# Designing a minibinder against YtxJ

How does a small helical protein hold on to a surface that is both oily and charged? This site mixes aromatic rings, aliphatic side chains and acidic groups across strands, loops and helices. Covering nonpolar groups frees water, but covering a carboxylate costs energy unless the binder supplies a partner for it.

The target is the bacillithiol system redox-active protein YtxJ from Cytophagales: MFKNLFGSGSEKKSTKSIPWETLQTAAQFGELISSSQKQPVLIFKHSTRCAVSVSVLARLEQSWEAEEMKGIKPYFLDLIRFREVSDLVAEKLKILHESPQVILVLNGEAFYEDSHYGILYEEIKAALANA

The starting binder has 91 residues: QGLSPEQEAYLAEFLPRKFRNAYRAARRKRRAQGLPPLSDAEAERAFERAGRRFARYMYLSGELNREQYRQYLRLVRRMVRPAARYFRRNQ

The two are predicted to dock like this:
């Protein structure tokens, strides 16, 4: 089986952190929705206790190119700690909850989502280019 | 050398979400342009582009060998028409 998908052969680390905003409260979700009126927003739902989520986050951070992503606002949601906010996101954006999960939002509407080993930087970039 | 039935089933599980994302993107763009919903043929083309892009990434990343990649491309092609019918019915 393909259990080590996308994780092999990573020698060179471009470890520039993604400039995460935190998503921990309903008020912050409101701010996220407002921000999405001006620029695309990315929500990454992360589980600190899930090996898939840890692996996918690491791959996304290794692939991240700051210049390409200048126009988006990335939010980080620790779904273990902030279950109520995770539920709110799923309800308001009408996106079935998954872990890990990426959701792209523009004008208060989700226009892309993916989960698990399907989360790829290049597909996020392509989705942003077509927004 | 090739994909086992179990491997093929696993890889097939990625495609519905890739297709849904492609459908959403195309629908959103067409609505902004005042165009009607996608035809089945337009949806099939969008789905094939999305599926082939994912398959190519799997090949270039080393997760699939050349024969497995070709098999996956054939799987994508087989799935696009049923997917287009599904999205038409659920518009």
């Amino acid at each position: 089986m393909f259990k080590n998908l996308f994780g092999s052969g990573s020698e060179k680390k471009s470890t520039k952190s993604i400039p995460w905003e935190t998503l921990q409260t309903a008020a912050q979700f409101g701010e996220l929705i407002s921000s999405s009126q001006k620029q695309p927003v990315l929500i990454f739902k992360h589980s600190t206790r899930c090996a898939v989520s840890v692996s996918v986050l690491a791959r996304l951070e290794q692939s991240w190119e700051a210049e390409e992503m200048k126009g988006i606002k990335p939010y980080f949601l620790d779904l273990i700690r902030f279950r109520e906010v995770s539920d709110l996101v799923a309800e308001k954006l009408k996106i079935l909850h998954e872990s890990p999960q990426v959701i792209l939002v523009l004008n208060g509407e989700a226009f892309y989502e993916d989960s698990h080993y399907g989360i790829l930087y290049e597909e996020i970039k392509a989705a942003l280019a077509n927004a | 050398q090739g994909l086992s039935p179990e491997q093929e089933a696993y890889l097939a599980e990625f495609l519905p979400r890739k297709f849904r994302n492609a459908y959403r993107a195309a629908r959103r763009k067409r609505r902004a342009q005042g165009l009607p919903p996608l035809s089945d043929a337009e949806a099939e083309r969008a789905f094939e582009r999305a599926g082939r892009r994912f398959a190519r990434y799997m090949y270039l990343s080393g997760e699939l060998n050349r024969e497995q990649y070709r098999q996956y491309l054939r799987l994508v092609r087989r799935m696009v028409r049923p997917a287009a019918r599904y999205f038409r019915r659920n518009q």

All structures and outcomes here are computed, by predicting each complex and assessing its interface, rather than measured. Each trial is compared with the parent sequence, meaning the best design up to that point.

## Trial 1: L11Q

What happens when a leucine in the binder's first helix becomes glutamine? Predicted binding is greatly reduced, and the change is dropped. Leu11 rests against target Phe2, whereas the variant cannot be placed reliably on the target. A polar amide may be a poor neighbor for that ring, or may unsettle the binder itself.

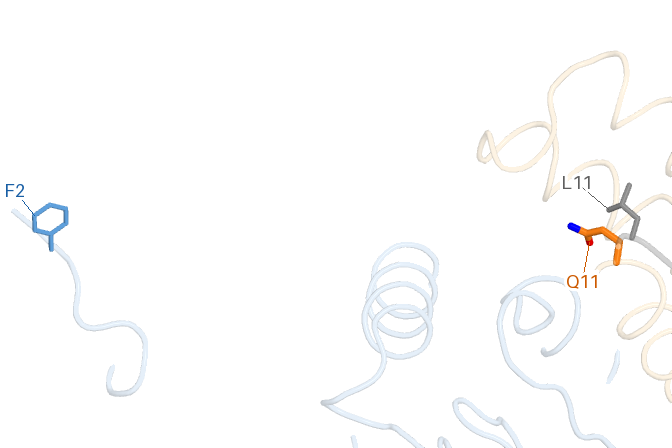
L11Q beside target Phe2, with the old side chain in gray, the new one in orange and target residues in blue. Here and below, any dashes link polar atoms that lie close in one sampled model; the discussion ignores those that don't recur across predictions.

## Trial 2: L64Y

How does tyrosine fare in place of a leucine in a binder loop? It is computed to be strongly unfavorable, so the parent sequence stays. Leu64 also touches target Phe2, and again the variant has no dependable binding position. Tyrosine's large, rigid ring may not fit here, though no modelled contacts are available to confirm this.

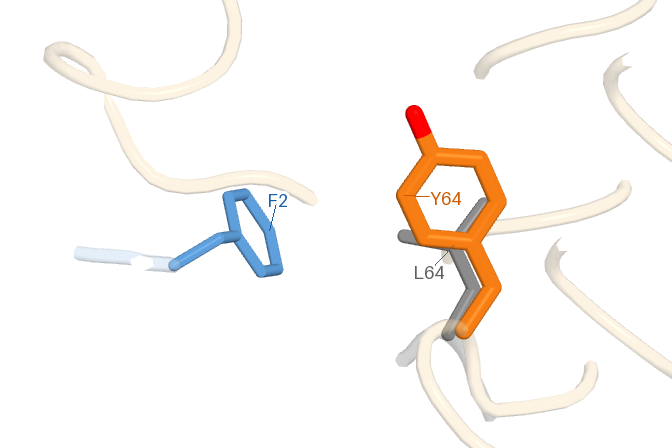
L64Y near target Phe2, with the variant overlaid on the earlier design's pose.

## Trial 3: A25V

What does a slightly larger nonpolar side chain do in the first helix? Predicted binding is improved, and A25V enters the parent sequence. Ala25 makes no consistent contact, while valine reaches target Phe111 on a strand and Ala127 and Asn130 on a helix. Its extra methyl groups probably fill a largely nonpolar gap between those elements. Elsewhere, binder Arg53 gains a salt bridge to target Glu123 and a contact with Ala126, which may contribute.

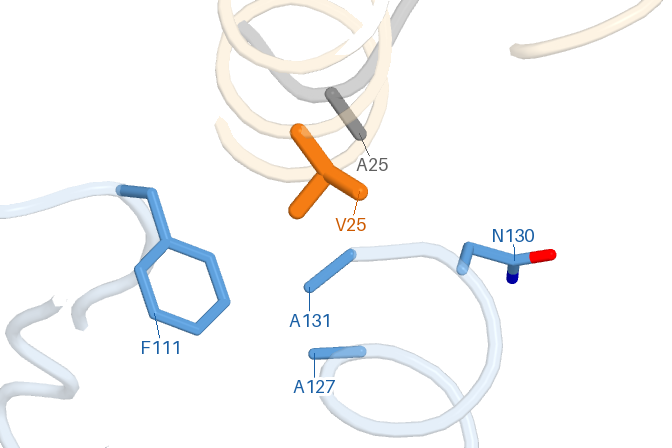
A25V with target Phe111, Ala127, Asn130 and Ala131.

## Trial 4: K29F

What if a lysine one helical turn further along becomes phenylalanine? The change is computed to be unfavorable and is not kept. Lys29 only grazes target Asn130 and Ala131, and the ring finds no steady partner. In this parent sequence, the change seems to trade an easily solvated charge for nonpolar surface that the target does not cover.

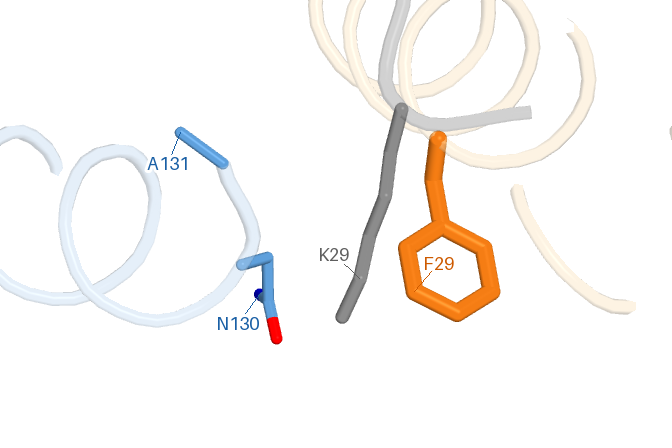
K29F near target Asn130 and Ala131.

## Trial 5: K18S

How does the first helix respond to serine in place of lysine? Predicted binding is sharply reduced, and Lys18 stays. The lysine forms a salt bridge with target Asp114, hydrogen bonds to the backbone of Gly118 and lies along Glu123. With serine, no trustworthy arrangement of the complex emerges. A short, neutral side chain presumably can neither reach these groups nor offset their negative charge.

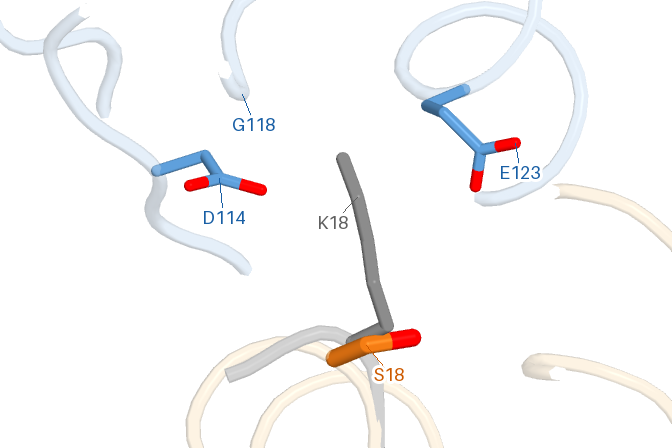
K18S with target Asp114, Gly118 and Glu123.

## Trial 6: Y10D + F14M + F54T + E63L

What follows from replacing three aromatic residues and a loop glutamate together? Predicted binding is reduced, and none of the changes is carried forward. Asp10 still touches target Phe2, as the tyrosine does. Met14 keeps target Gly118 but loses Phe14's contacts with Leu5 and Tyr117. Thr54 gives up target Leu120 and hydrogen bonds to Glu123 instead.

Glu63 hydrogen bonds to the target backbone from Lys3 to Leu5, which a leucine side chain cannot do, and Leu63 meets target Phe6 instead. The binder also shifts, drawing Val25 away from target Phe111 and Ala127. These losses probably outweigh the gains, but no single change can be blamed.

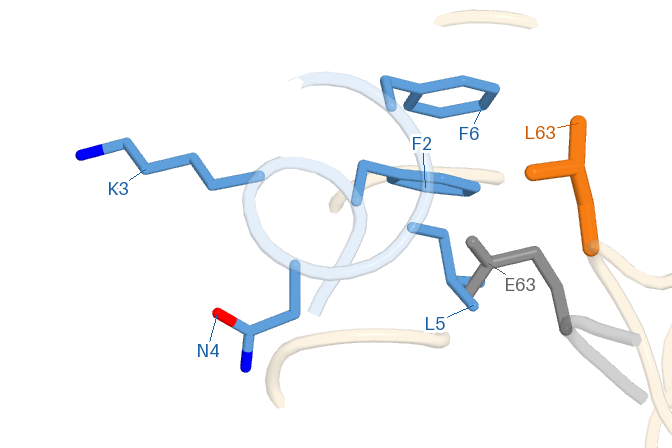
E63L beside the target segment from Phe2 to Phe6.

## Trial 7: Y57R

What does arginine do in place of a tyrosine in the second helix? It is computed to be highly unfavorable, so the parent sequence keeps Tyr57. The ring sits against target Leu120, which arginine merely brushes. A broad aromatic face likely covers this nonpolar side chain better than a flexible, charged chain does.

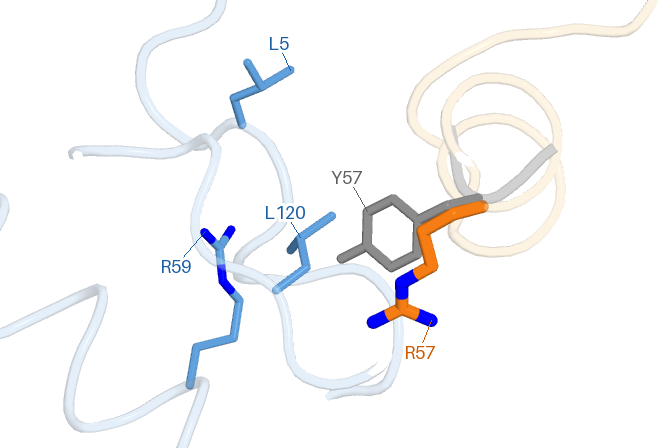
Y57R with target Leu5, Arg59 and Leu120.

## Trial 8: R53H

How does histidine compare with arginine in the second helix? Predicted binding is greatly reduced, and the change is discarded. Arg53 pairs with target Glu123 and leans on Ala126. Histidine still touches Glu123 but loses both the salt bridge and the alanine contact, probably because it is shorter and mostly uncharged at neutral pH.

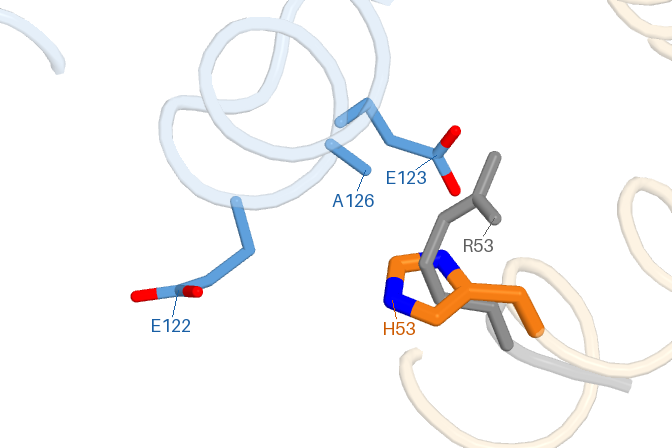
R53H with target Glu122, Glu123 and Ala126.

## Trial 9: R53V

And what about valine at the same position? This change is computed to be unfavorable, though less so than histidine, and Arg53 remains. Valine hardly reaches target Glu123 and has no charge to pair with it. Binder Phe54 gains a contact with that glutamate, but the contacts do not clearly explain why the penalty is milder.

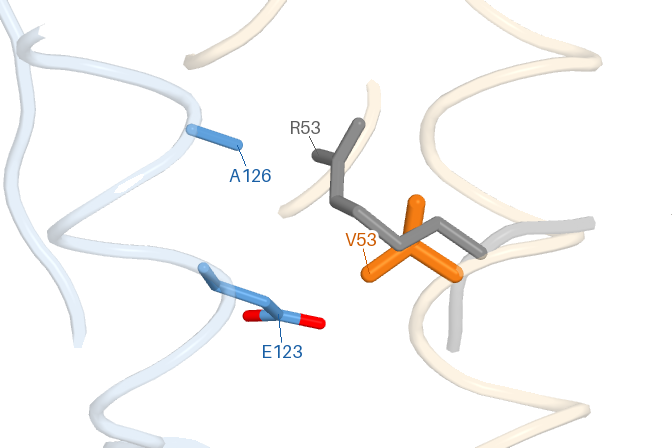
R53V near target Glu123 and Ala126.

## Trial 10: R28F

What happens when an arginine in the first helix becomes phenylalanine? Predicted binding is greatly improved, and R28F joins A25V in the parent sequence. Arg28 lies against target Leu106 and Phe111 without forming a salt bridge. Phenylalanine keeps both contacts and adds Glu109. A neutral ring probably suits this mostly nonpolar strand surface because it covers the area without bringing an unpaired charge.

Nearby contacts develop too. Binder Asn21 gains a hydrogen bond to target Asp114, and Val25 reaches target Tyr112 and Ala131, suggesting a closer fit along the helix.

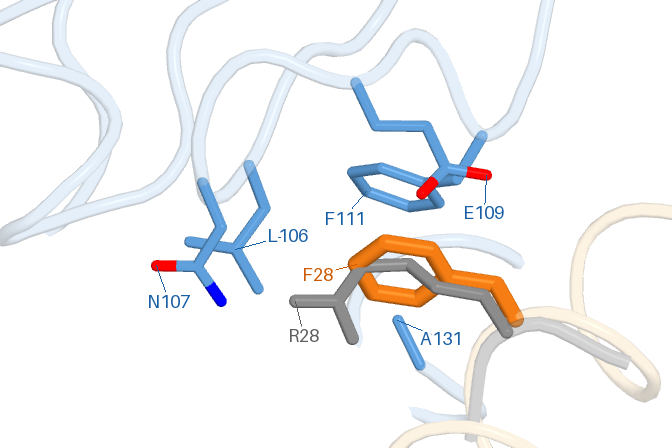
R28F with target Leu106, Asn107, Glu109, Phe111 and Ala131.

## Trial 11: N21H

How does histidine fare in place of an asparagine on that helix? Predicted binding is severely reduced, so the parent sequence stands. Asn21 nestles against target Tyr112 while hydrogen bonding to Asp114 and the backbone of Glu113. The histidine variant yields no reliable model of the complex. Although histidine can form hydrogen bonds, its bulkier ring probably cannot reproduce the amide's geometry.

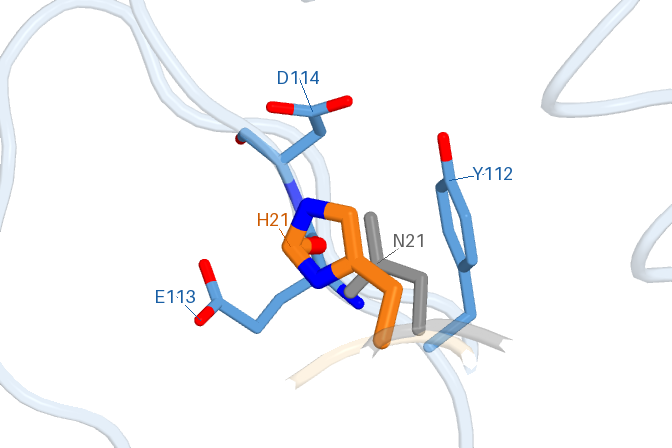
N21H with target Tyr112, Glu113 and Asp114.

## Trial 12: L11F + A32R + S61A + L64Q

What is the joint effect of these changes across both helices and a loop? The set is computed to be favorable, and all four enter the parent sequence. Phe11 and Gln64 lose the leucines' contacts with target Phe2, and Ala61 only skims target Asn4, which the serine touches more fully. Arg32 comes lightly against target Leu106, Asn107 and Ala131, where alanine has no steady contact.

Elsewhere, binder Tyr10 gains a contact and a backbone hydrogen bond with target Tyr117, and binder Arg20 bonds to the backbone of target Glu113. Against that, the binder loses contacts from Gln7 to target Phe2 and from Phe14 to target Leu5, along with Arg17's salt bridge to target Glu98.

The gain may come from this rearrangement, but no change can be credited alone. Since both leucine contacts can be given up here, separation from target Phe2 is unlikely to be the whole explanation for trials 1 and 2.

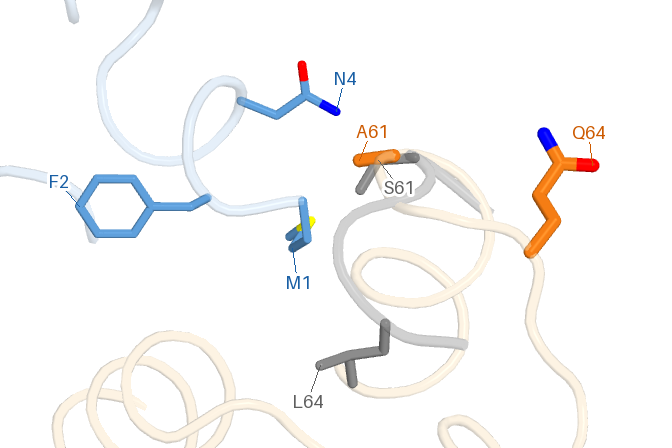
S61A + L64Q near target Met1, Phe2 and Asn4.

## Trial 13: R53K

What if position 53 keeps its positive charge but carries it on lysine? The change is computed to be strongly unfavorable and is dropped. Lysine loses Arg53's salt bridge to target Glu123 and makes only glancing contact with Glu122 and Ala126. Binder Lys18 picks up Glu123, but Arg17 loses its bridge to target Asp114 and Phe54 leaves target Leu120. Taken with the histidine and valine results, this suggests that arginine's reach and flat guanidinium group matter beyond charge alone.

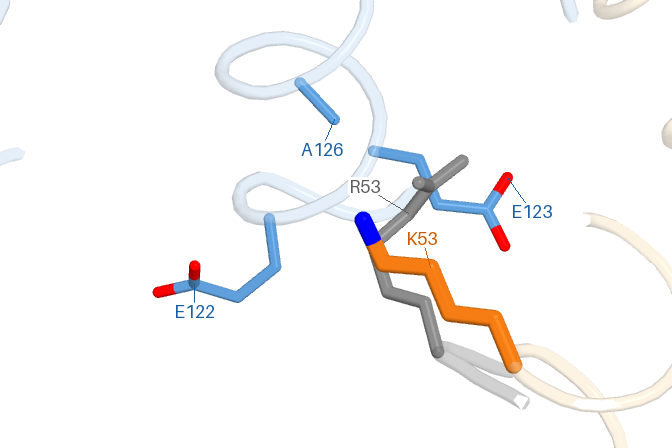
R53K with target Glu122, Glu123 and Ala126.

## Trial 14: E6T + F28P + R31K + E63D

How do these changes in the first helix and a loop act together? Predicted binding is greatly reduced, and the parent sequence is retained. The binder adopts a different pose. Thr6 loses Glu6's contact with target Phe2, and Lys31 loses Arg31's salt bridge to target Glu109. Pro28 keeps Glu109 but not the ring's contacts with target Leu106 and Phe111. Neither Glu63 nor Asp63 engages the target consistently. Proline is a plausible cause because it disrupts helical hydrogen bonding, but the trial does not isolate it.

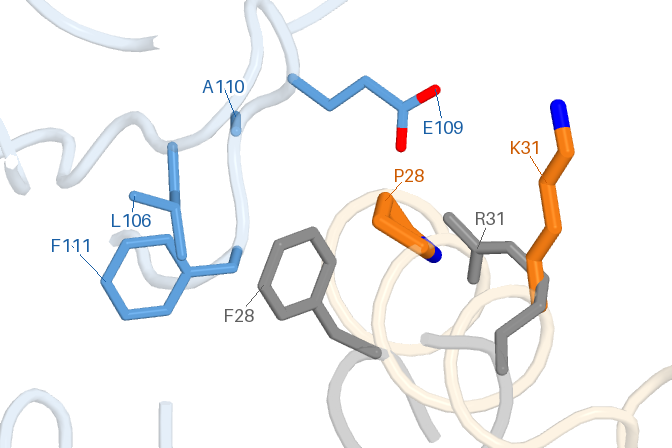
F28P + R31K with target Leu106, Glu109, Ala110 and Phe111.

## Trial 15: G62Y

What does tyrosine do in place of a loop glycine? Predicted binding is essentially unchanged, and Gly62 stays. Glycine just grazes target Asn4, and tyrosine makes no lasting contact. The position appears to lie at the interface's margin, where a ring adds little.

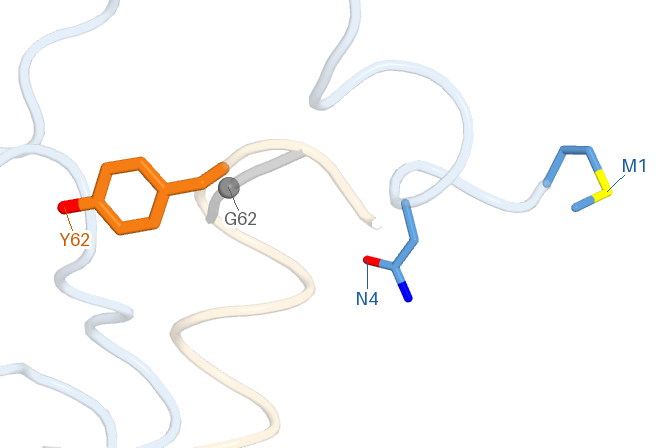
G62Y near target Met1 and Asn4.

## Trial 16: K29F

How does the change from trial 4 behave in the present parent sequence? Predicted binding is about the same, so Lys29 is kept. Lysine touches target Ala131, while phenylalanine now reaches Leu106, Phe111 and Asn130 as well. However, binder Val25 loses its contact with target Ala131, so the ring may partly be taking over a neighbor's surface. The contrast with trial 4 shows that a change's computed effect depends on the surrounding sequence.

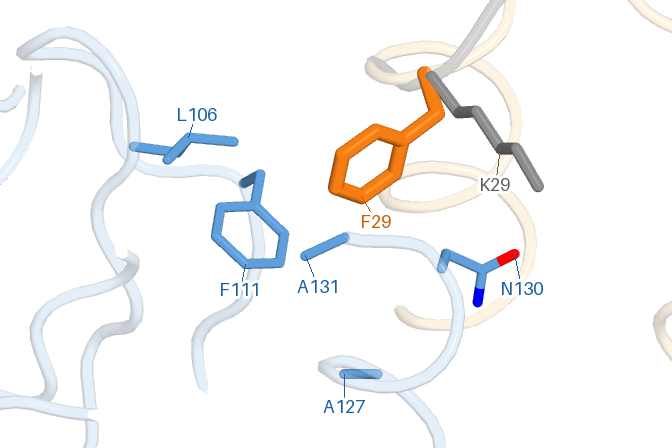
K29F with target Leu106, Phe111, Ala127, Asn130 and Ala131.

## What this target wants from a binder

The best design overall comes from trial 12 and carries L11F + A25V + R28F + A32R + S61A + L64Q. Its predicted binding is greatly improved over the start, and its interface is modelled with confidence.

Its sequence is: QGLSPEQEAYFAEFLPRKFRNAYRVARFKRRRQGLPPLSDAEAERAFERAGRRFARYMYLAGEQNREQYRQYLRLVRRMVRPAARYFRRNQ

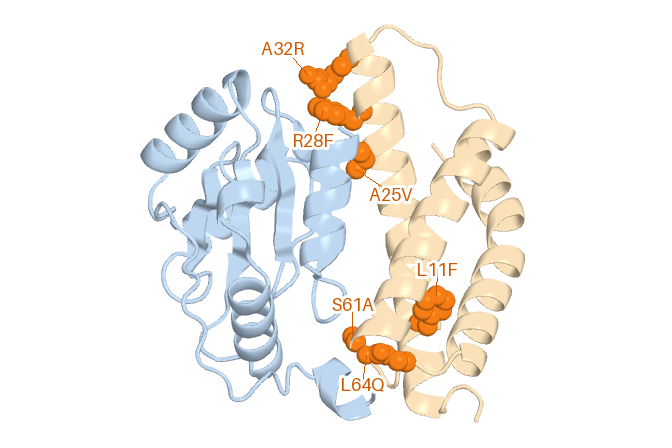
The whole final complex, with the target in pale blue, the binder in pale orange and the side chains that differ from the start as orange spheres.

The predictions favor nonpolar side chains over the target's nonpolar patches. Binder position 25 suits a compact valine, reaching target Tyr112, Ala127, Asn130 and Ala131, and position 28 suits an aromatic ring over target Leu106 and Phe111. Binder Tyr57 covers target Leu120 alongside Phe54, while Tyr10 and Phe14 meet target Tyr117, although these last three are changed only in a group.

At the acidic surfaces, the predictions favor precisely shaped polar partners: binder Lys18 for target Asp114 and the Gly118 backbone, Asn21 for target Asp114 and the Glu113 backbone, and Arg53 for target Glu123. Binder Arg17, Arg20 and Arg31 add modelled salt bridges to target Asp114, Glu113 and Glu109, respectively, though none is tested alone.

The predictions argue against shortening Lys18, enlarging Asn21 to histidine, putting arginine at 57, or replacing Arg53, even with lysine. They also disfavor glutamine at 11 and tyrosine at 64, and suggest caution with proline in the first helix. Rings at binder positions 29 and 62 bring no computed gain, even where they add contacts.